Interviewer: The starting design is a nanobody against a YCII-related domain-containing protein from Hyphomicrobiales.

The target sequence is MLIVRLAYNAPGKENERAQNLAAHSAHLRSGMAKLLQSGPIYAADGERVGALIVFDAQDFAEVEAFSAADPFVSSGVYNEVRLMRWEKTIG

The nanobody starts as QVQLQESGGGLVQAGGSLRLSCAGSGRTDDIQVVAWFRQAPGKEREFVSSIVFFNDYLVYRDSVKGRFTIARDNAANAVYLQMNSLKPEDTAVYYCAAIRKLTGERYWGQGTQVTVSS

Computed backbone of the complex, before any changes:
Amino acid sequence: MLIVRLAYNAPGKENERAQNLAAHSAHLRSGMAKLLQSGPIYAADGERVGALIVFDAQDFAEVEAFSAADPFVSSGVYNEVRLMRWEKTIG
Amino acid sequence: QVQLQESGGGLVQAGGSLRLSCAGSGRTDDIQVVAWFRQAPGKEREFVSSIVFFNDYLVYRDSVKGRFTIARDNAANAVYLQMNSLKPEDTAVYYCAAIRKLTGERYWGQGTQVTVSS
Repeated sequence: MLIVRLAYNAPGKENERAQNLAAHSAHLRSGMAKLLQSGPIYAADGERVGALIVFDAQDFAEVEAFSAADPFVSSGVYNEVRLMRWEKTIG
Repeated sequence: QVQLQESGGGLVQAGGSLRLSCAGSGRTDDIQVVAWFRQAPGKEREFVSSIVFFNDYLVYRDSVKGRFTIARDNAANAVYLQMNSLKPEDTAVYYCAAIRKLTGERYWGQGTQVTVSS
């Protein structure tokens, strides 16, 4: 199934982001989950507000495990994470 | 540079229990996650359970919640999967995997067979 993670940045976490960026990037490449698409998301004013990932996963638990191990989640760079099943009807 | 060895598999009657062990050796100092997976014949490998070492955050596949418990033993450099109330559908080869924080490199064990007879 396709599962979407929306992750939103906490304010004032620039240092934590810098310290964890390499580990976060490595986690995304680890193969712990199958990422189909990943990228930053922006507000209408151009502010980078978080990231979106589309997973090909067997269930929500697989994506929850990936997200719990994400250095940006554990360090507090992300302060909100939403997991949703997504059905691709066009594309 | 991480070696993982599963043990504790075997044949058990339905309703029985087994404890799997995932023992690590080598450079394990920055492992962030250990997870259990299983693969039954003719099926895809599926996630079972995980533990995040930073905060001991636990995740379980829905079908094993309340029956399986994952736990860490730092002194033994091992992670255990206690499997209670086993069902025939739990029959599979069980693999542990470890993920290094700084590189994202993933290591696999060789697997241990669990067979649950009715």

How does it sit on the target?

Designer: Every structure and outcome here is computed, and none comes from a laboratory measurement. Numbering runs sequentially along each chain, without an antibody scheme.

The nanobody covers a mostly helical surface. From its framework, Phe47 and Val59 lie against the target helix bearing Ala61 and Ala65, and Arg61 forms a salt bridge with target Asp59. In CDR2, Tyr57 hydrogen-bonds to target Glu64, Val52 covers Ala68 and Ala69, and Phe54 meets Ser74. In CDR1, Gln32 hydrogen-bonds to target His27, while Val33 touches Met32 and Ala69. CDR3 brings Ile99 and Arg106 to the target stretch from Ser30 to Met32.

Interviewer: What does the mutation G104S do in CDR3?

Designer: It comes out far behind the start in the prediction. Gly104 only grazes target Ala26 and Ser30, and with serine the nanobody cannot be placed reliably. There may be no room for a side chain, or the loop may need glycine's backbone freedom.

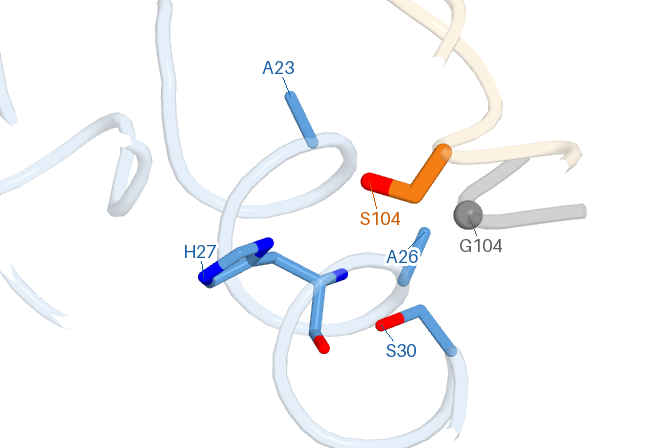
G104S is shown with the old residue in gray, the new side chain in orange, and target Ala23, Ala26, His27 and Ser30 in blue. These views use one predicted model apiece and draw its polar contacts as dashes; the discussion ignores those that don't recur across predictions.

Interviewer: And V52W, in CDR2?

Designer: The predicted effect is strongly negative. Valine fits against target Ala68 and Ala69, whereas the tryptophan mutant has no dependable binding position. Those alanines let the helix come close, probably too close for a bulky indole ring.

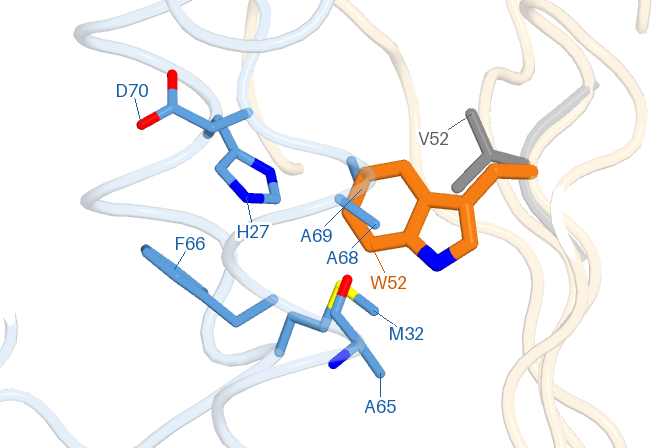
V52W is laid onto the earlier design's pose, near target Met32, Ala65, Ala68 and Ala69.

Interviewer: What about D56G in the same loop?

Designer: It is expected to reduce affinity greatly. Asp56 has no consistent target contact, yet replacing it leaves the docking uncertain. Contacts don't explain this, though glycine might loosen the loop.

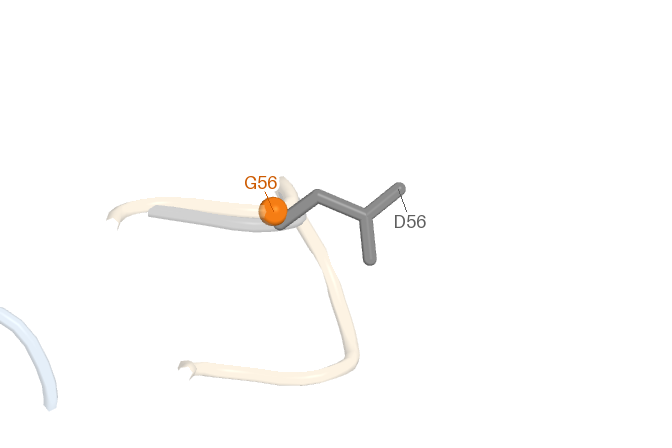
D56G is shown with no target residue near enough to draw.

Interviewer: Next door, how does Y57N fare?

Designer: It falls far behind in the prediction, so the start remains the incumbent. Tyrosine hydrogen-bonds to target Glu64 and leans on Ala68, and with asparagine no convincing complex emerges. The short amide presumably lacks the ring's reach and packing surface.

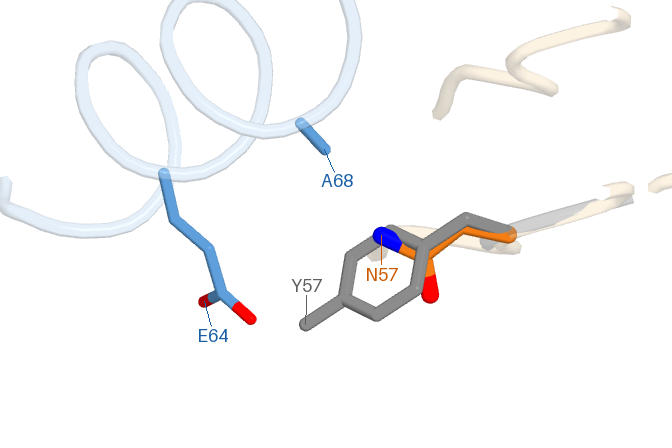
Y57N is overlaid on the earlier design's pose beside target Glu64 and Ala68.

Interviewer: What happens with R100L in CDR3?

Designer: This mutant comes out ahead in the prediction and becomes the incumbent. Neither arginine nor leucine keeps a contact with the target, so any benefit is probably indirect, perhaps through the loop's shape.

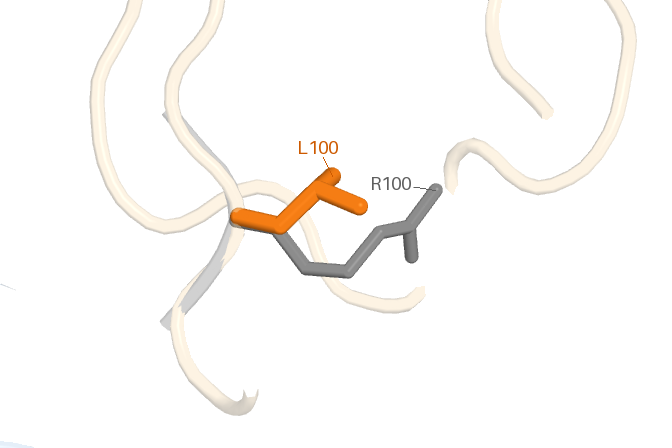
R100L appears without any target residue in drawing range.

Interviewer: With Leu100 in place, what does S50T do?

Designer: The predicted effect is about neutral, and serine stays. This CDR2 residue just brushes target Ala65, and threonine, with its extra methyl, rests against it. Meanwhile binder Ile99 loses target Ser30, so the changes may cancel.

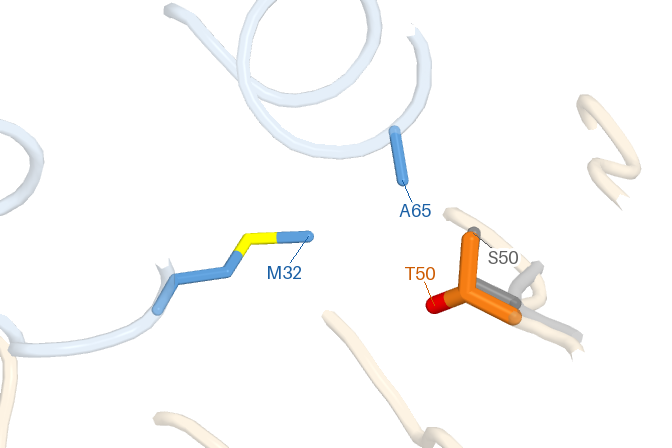
S50T is shown with target Met32 and Ala65.

Interviewer: How about R106I in CDR3?

Designer: It is expected to enhance affinity greatly, and it joins Leu100 in the incumbent. Arginine touches target Gly31 and hydrogen-bonds to its backbone. Isoleucine gives up that bond but spreads across Ser30, Gly31 and Met32, although binder Ile99 loses Ser30. A branched hydrocarbon seems to suit this uncharged patch better than a long, charged side chain.

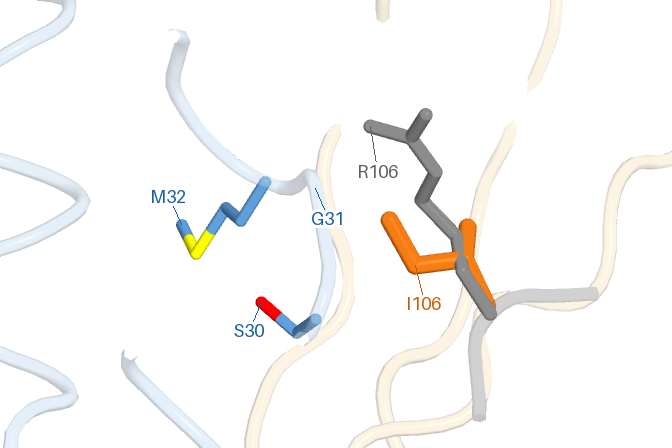
R106I is shown beside target Ser30, Gly31 and Met32.

Interviewer: On that background, what does G104R give?

Designer: A large negative effect in the prediction. Glycine's glancing approach to target Ala26 and Ser30 gives way to an unsettled complex. Since both small serine and large arginine do this, glycine itself seems to matter.

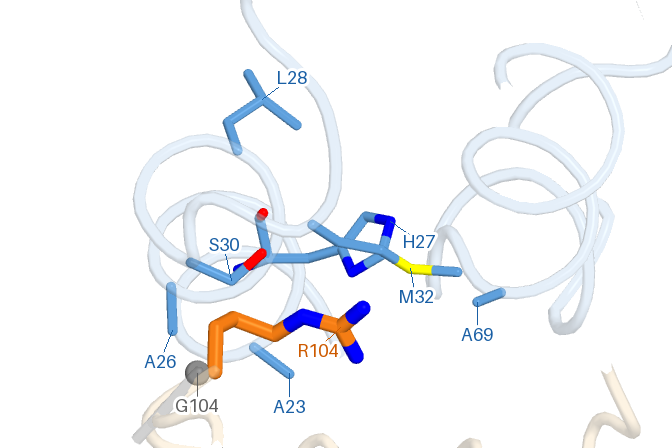
G104R is laid onto the earlier design's pose, with target residues including Ala23, Ala26, His27 and Ser30.

Interviewer: What about a smaller side chain at 52, with V52A?

Designer: The prediction puts it far behind the incumbent. Alanine loses valine's hold on target Ala68 and Ala69. Binder Phe54 also leaves target Ser74, binder Tyr57 leaves Ala68, and binder Gln32 trades His27 for Ala69 and Ser74. Taken with tryptophan, this suggests a space of about valine's size.

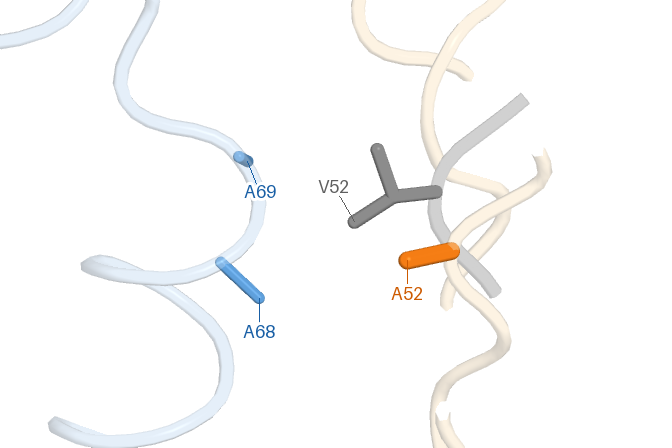
V52A is shown facing target Ala68 and Ala69.

Interviewer: And F54D, further along CDR2?

Designer: Expected affinity drops sharply. Phenylalanine lies against target Ser74, while the aspartate mutant finds no reliable placement. A charge may be costly to shield from water here.

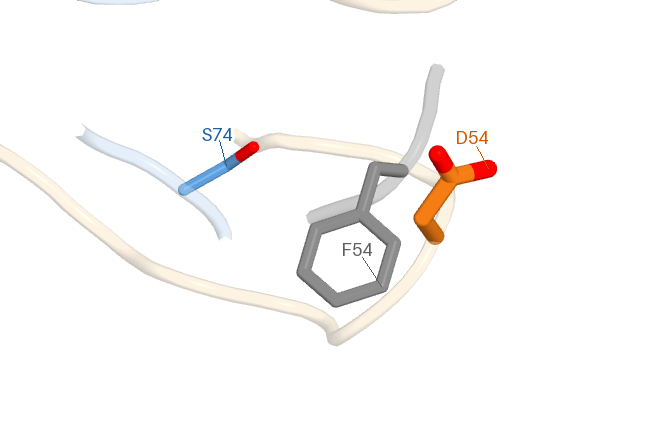
F54D is shown next to target Ser74.

Interviewer: How does Y57N behave now that Leu100 and Ile106 are present?

Designer: Again the predicted effect is strongly negative. This time there is a pose to inspect: asparagine loses tyrosine's hydrogen bond and packing with target Glu64 and only skims Ala68, which supports the argument about reach. Binder Ile106 also loses target Met32.

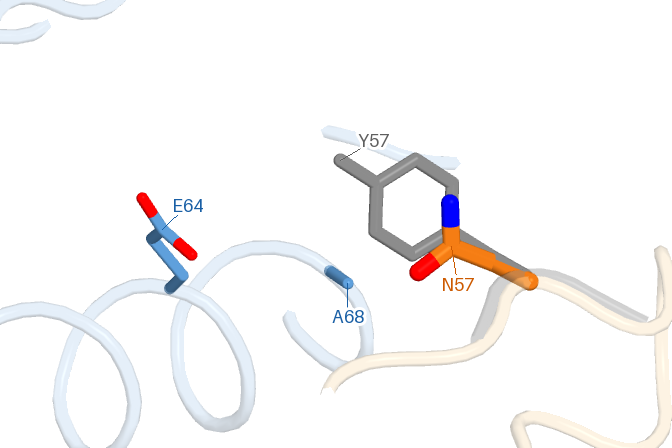
Y57N is shown with target Glu64 and Ala68.

Interviewer: What does T103A do in CDR3?

Designer: It comes out behind in the prediction. Both residues scarcely reach target Ala26, but contacts shift elsewhere. Binder Gln32 moves from target His27 to the Ala69 backbone, binder Tyr57 loses its packing against Glu64, and binder Ile106 loses Ser30. Threonine may help position the loop.

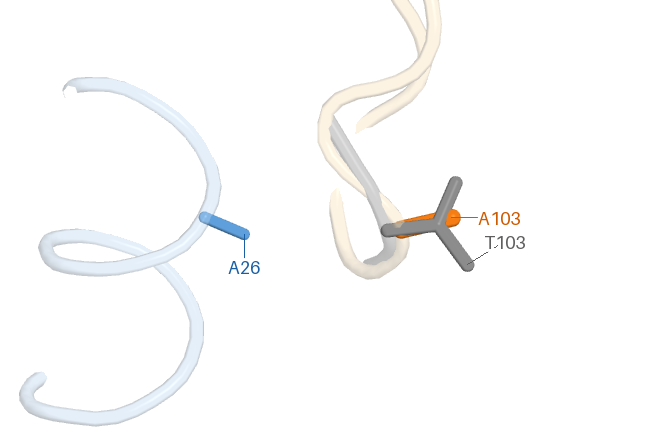
T103A is shown near target Ala26.

Interviewer: Over in CDR1, what about V33M?

Designer: The prediction is essentially level, so valine stays. Methionine keeps target Met32 and Ala69 and adds Ala65 and Ala68. However, binder Gln32 loses its bond to target His27, and binder Ile106 loses Gly31. Extra packing in one place may be paid for in another.

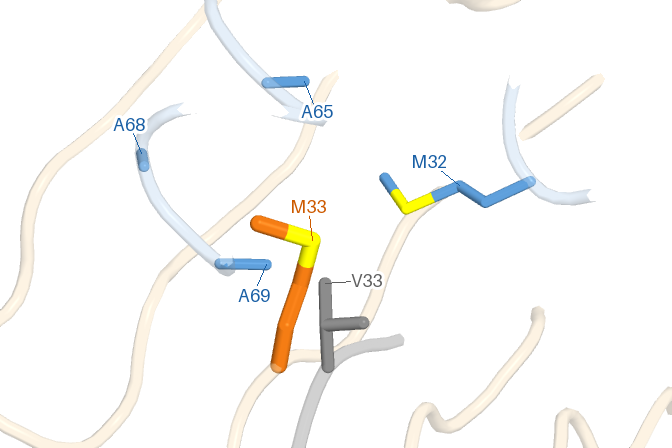
V33M is shown among target Met32, Ala65, Ala68 and Ala69.

Interviewer: How does F54V compare?

Designer: Its predicted effect is positive, and Val54 enters the incumbent. Valine only brushes target Ser74, where phenylalanine makes fuller contact, so contacts don't account for the gain. A compact nonpolar residue may simply sit more easily at this edge.

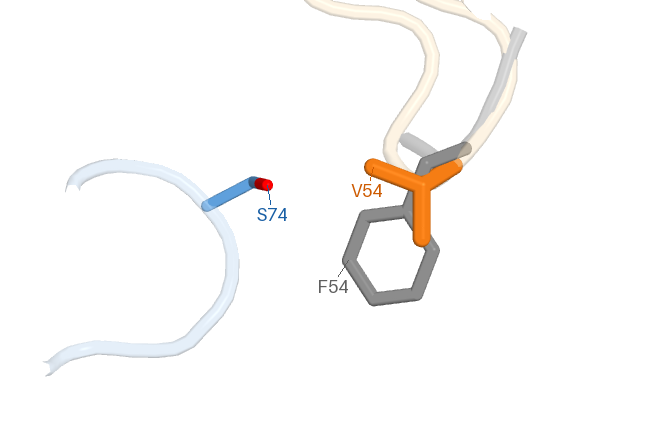
F54V is shown beside target Ser74.

Interviewer: And Q32N, in CDR1?

Designer: It is expected to enhance affinity and is carried forward. Glutamine hydrogen-bonds to target His27, while asparagine, one carbon shorter, bonds to the backbone of Ala69. Glutamine also reaches that backbone in the V52A and T103A mutants, so the bond alone is no guarantee. The shorter amide may make it with less loss of flexibility.

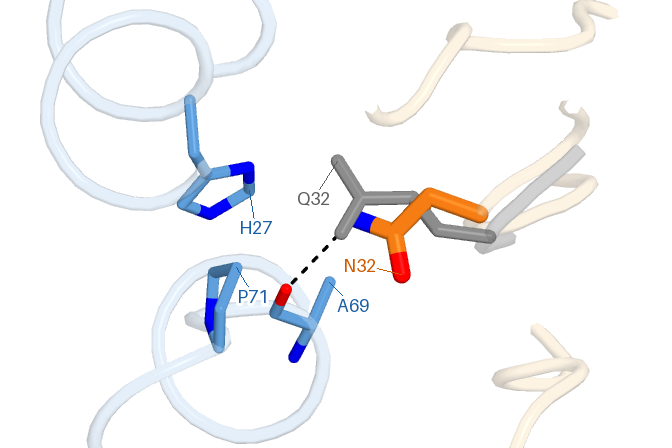
Q32N is shown with target His27, Ala69 and Pro71.

Interviewer: What follows from V54S?

Designer: This mutant trails the incumbent in the prediction. Serine, like valine, hardly meets target Ser74, and binder Ile106 even gains contact with Met32, so the contacts offer no clear cause. Together with aspartate, it suggests that position 54 prefers a nonpolar side chain.

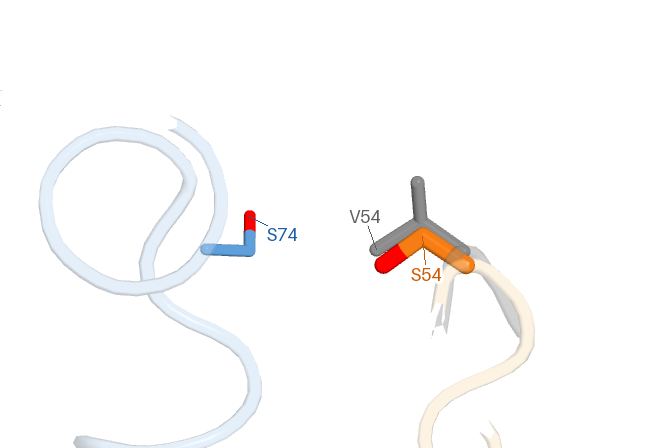
V54S is shown near target Ser74.

Interviewer: What about V59L in CDR2?

Designer: It is expected to reduce affinity severely. Valine nestles against target Ala61, Glu64 and Ala65, and with leucine no trustworthy arrangement appears. Both are hydrophobic, so leucine's extra length or different branching is the likely problem.

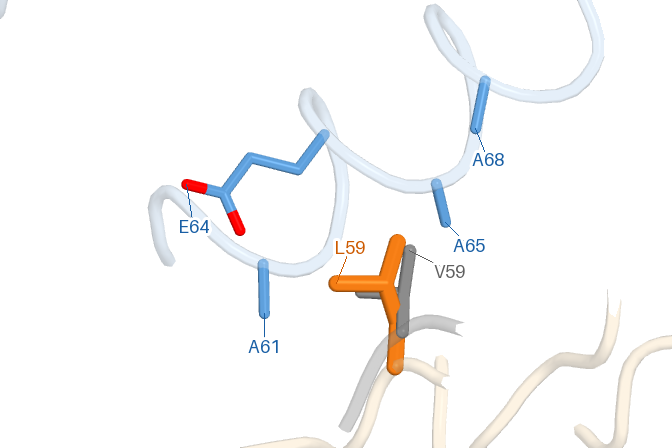
V59L is shown against target Ala61, Glu64, Ala65 and Ala68.

Interviewer: Which design is best overall?

Designer: The one carrying Q32N/F54V/R100L/R106I. It comes out far ahead of the start in the prediction, with a confidently modelled interface.

Its sequence is QVQLQESGGGLVQAGGSLRLSCAGSGRTDDINVVAWFRQAPGKEREFVSSIVFVNDYLVYRDSVKGRFTIARDNAANAVYLQMNSLKPEDTAVYYCAAILKLTGEIYWGQGTQVTVSS

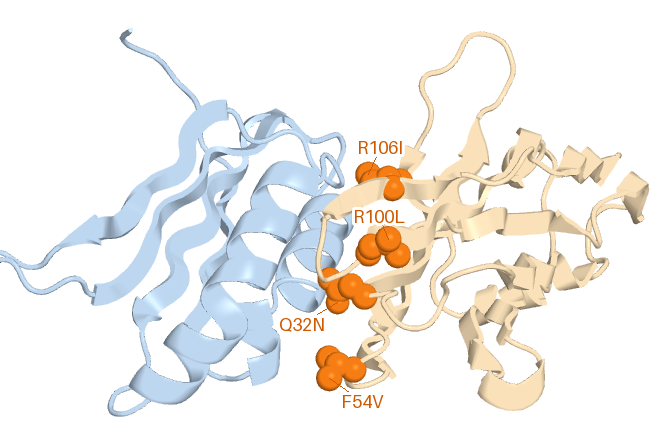
The whole final complex shows the target in pale blue and the binder in pale orange, with the Q32N/F54V/R100L/R106I side chains as orange spheres.

Interviewer: So what does this target want from a binder?

Designer: The predictions favor closely sized nonpolar side chains along its alanine-rich helix, supplied by binder Val33, Phe47, Val52 and Val59. Polar links surround them: binder Tyr57 to target Glu64, binder Arg61 to Asp59, binder Asn32 to the Ala69 backbone, and a backbone hydrogen bond between binder Arg45 and target Gln58. In CDR3, they favor hydrophobic Ile99 and Ile106 over target Ser30 to Met32, with binder Lys101 resting on Ala23. Where the binder makes little or no contact, they prefer valine at 54 and leucine at 100, and keeping Asp56, Thr103 and Gly104.

They argue against a much larger or smaller residue at 52, leucine at 59, a short amide at 57, a polar or charged residue at 54, and adding a side chain at 104.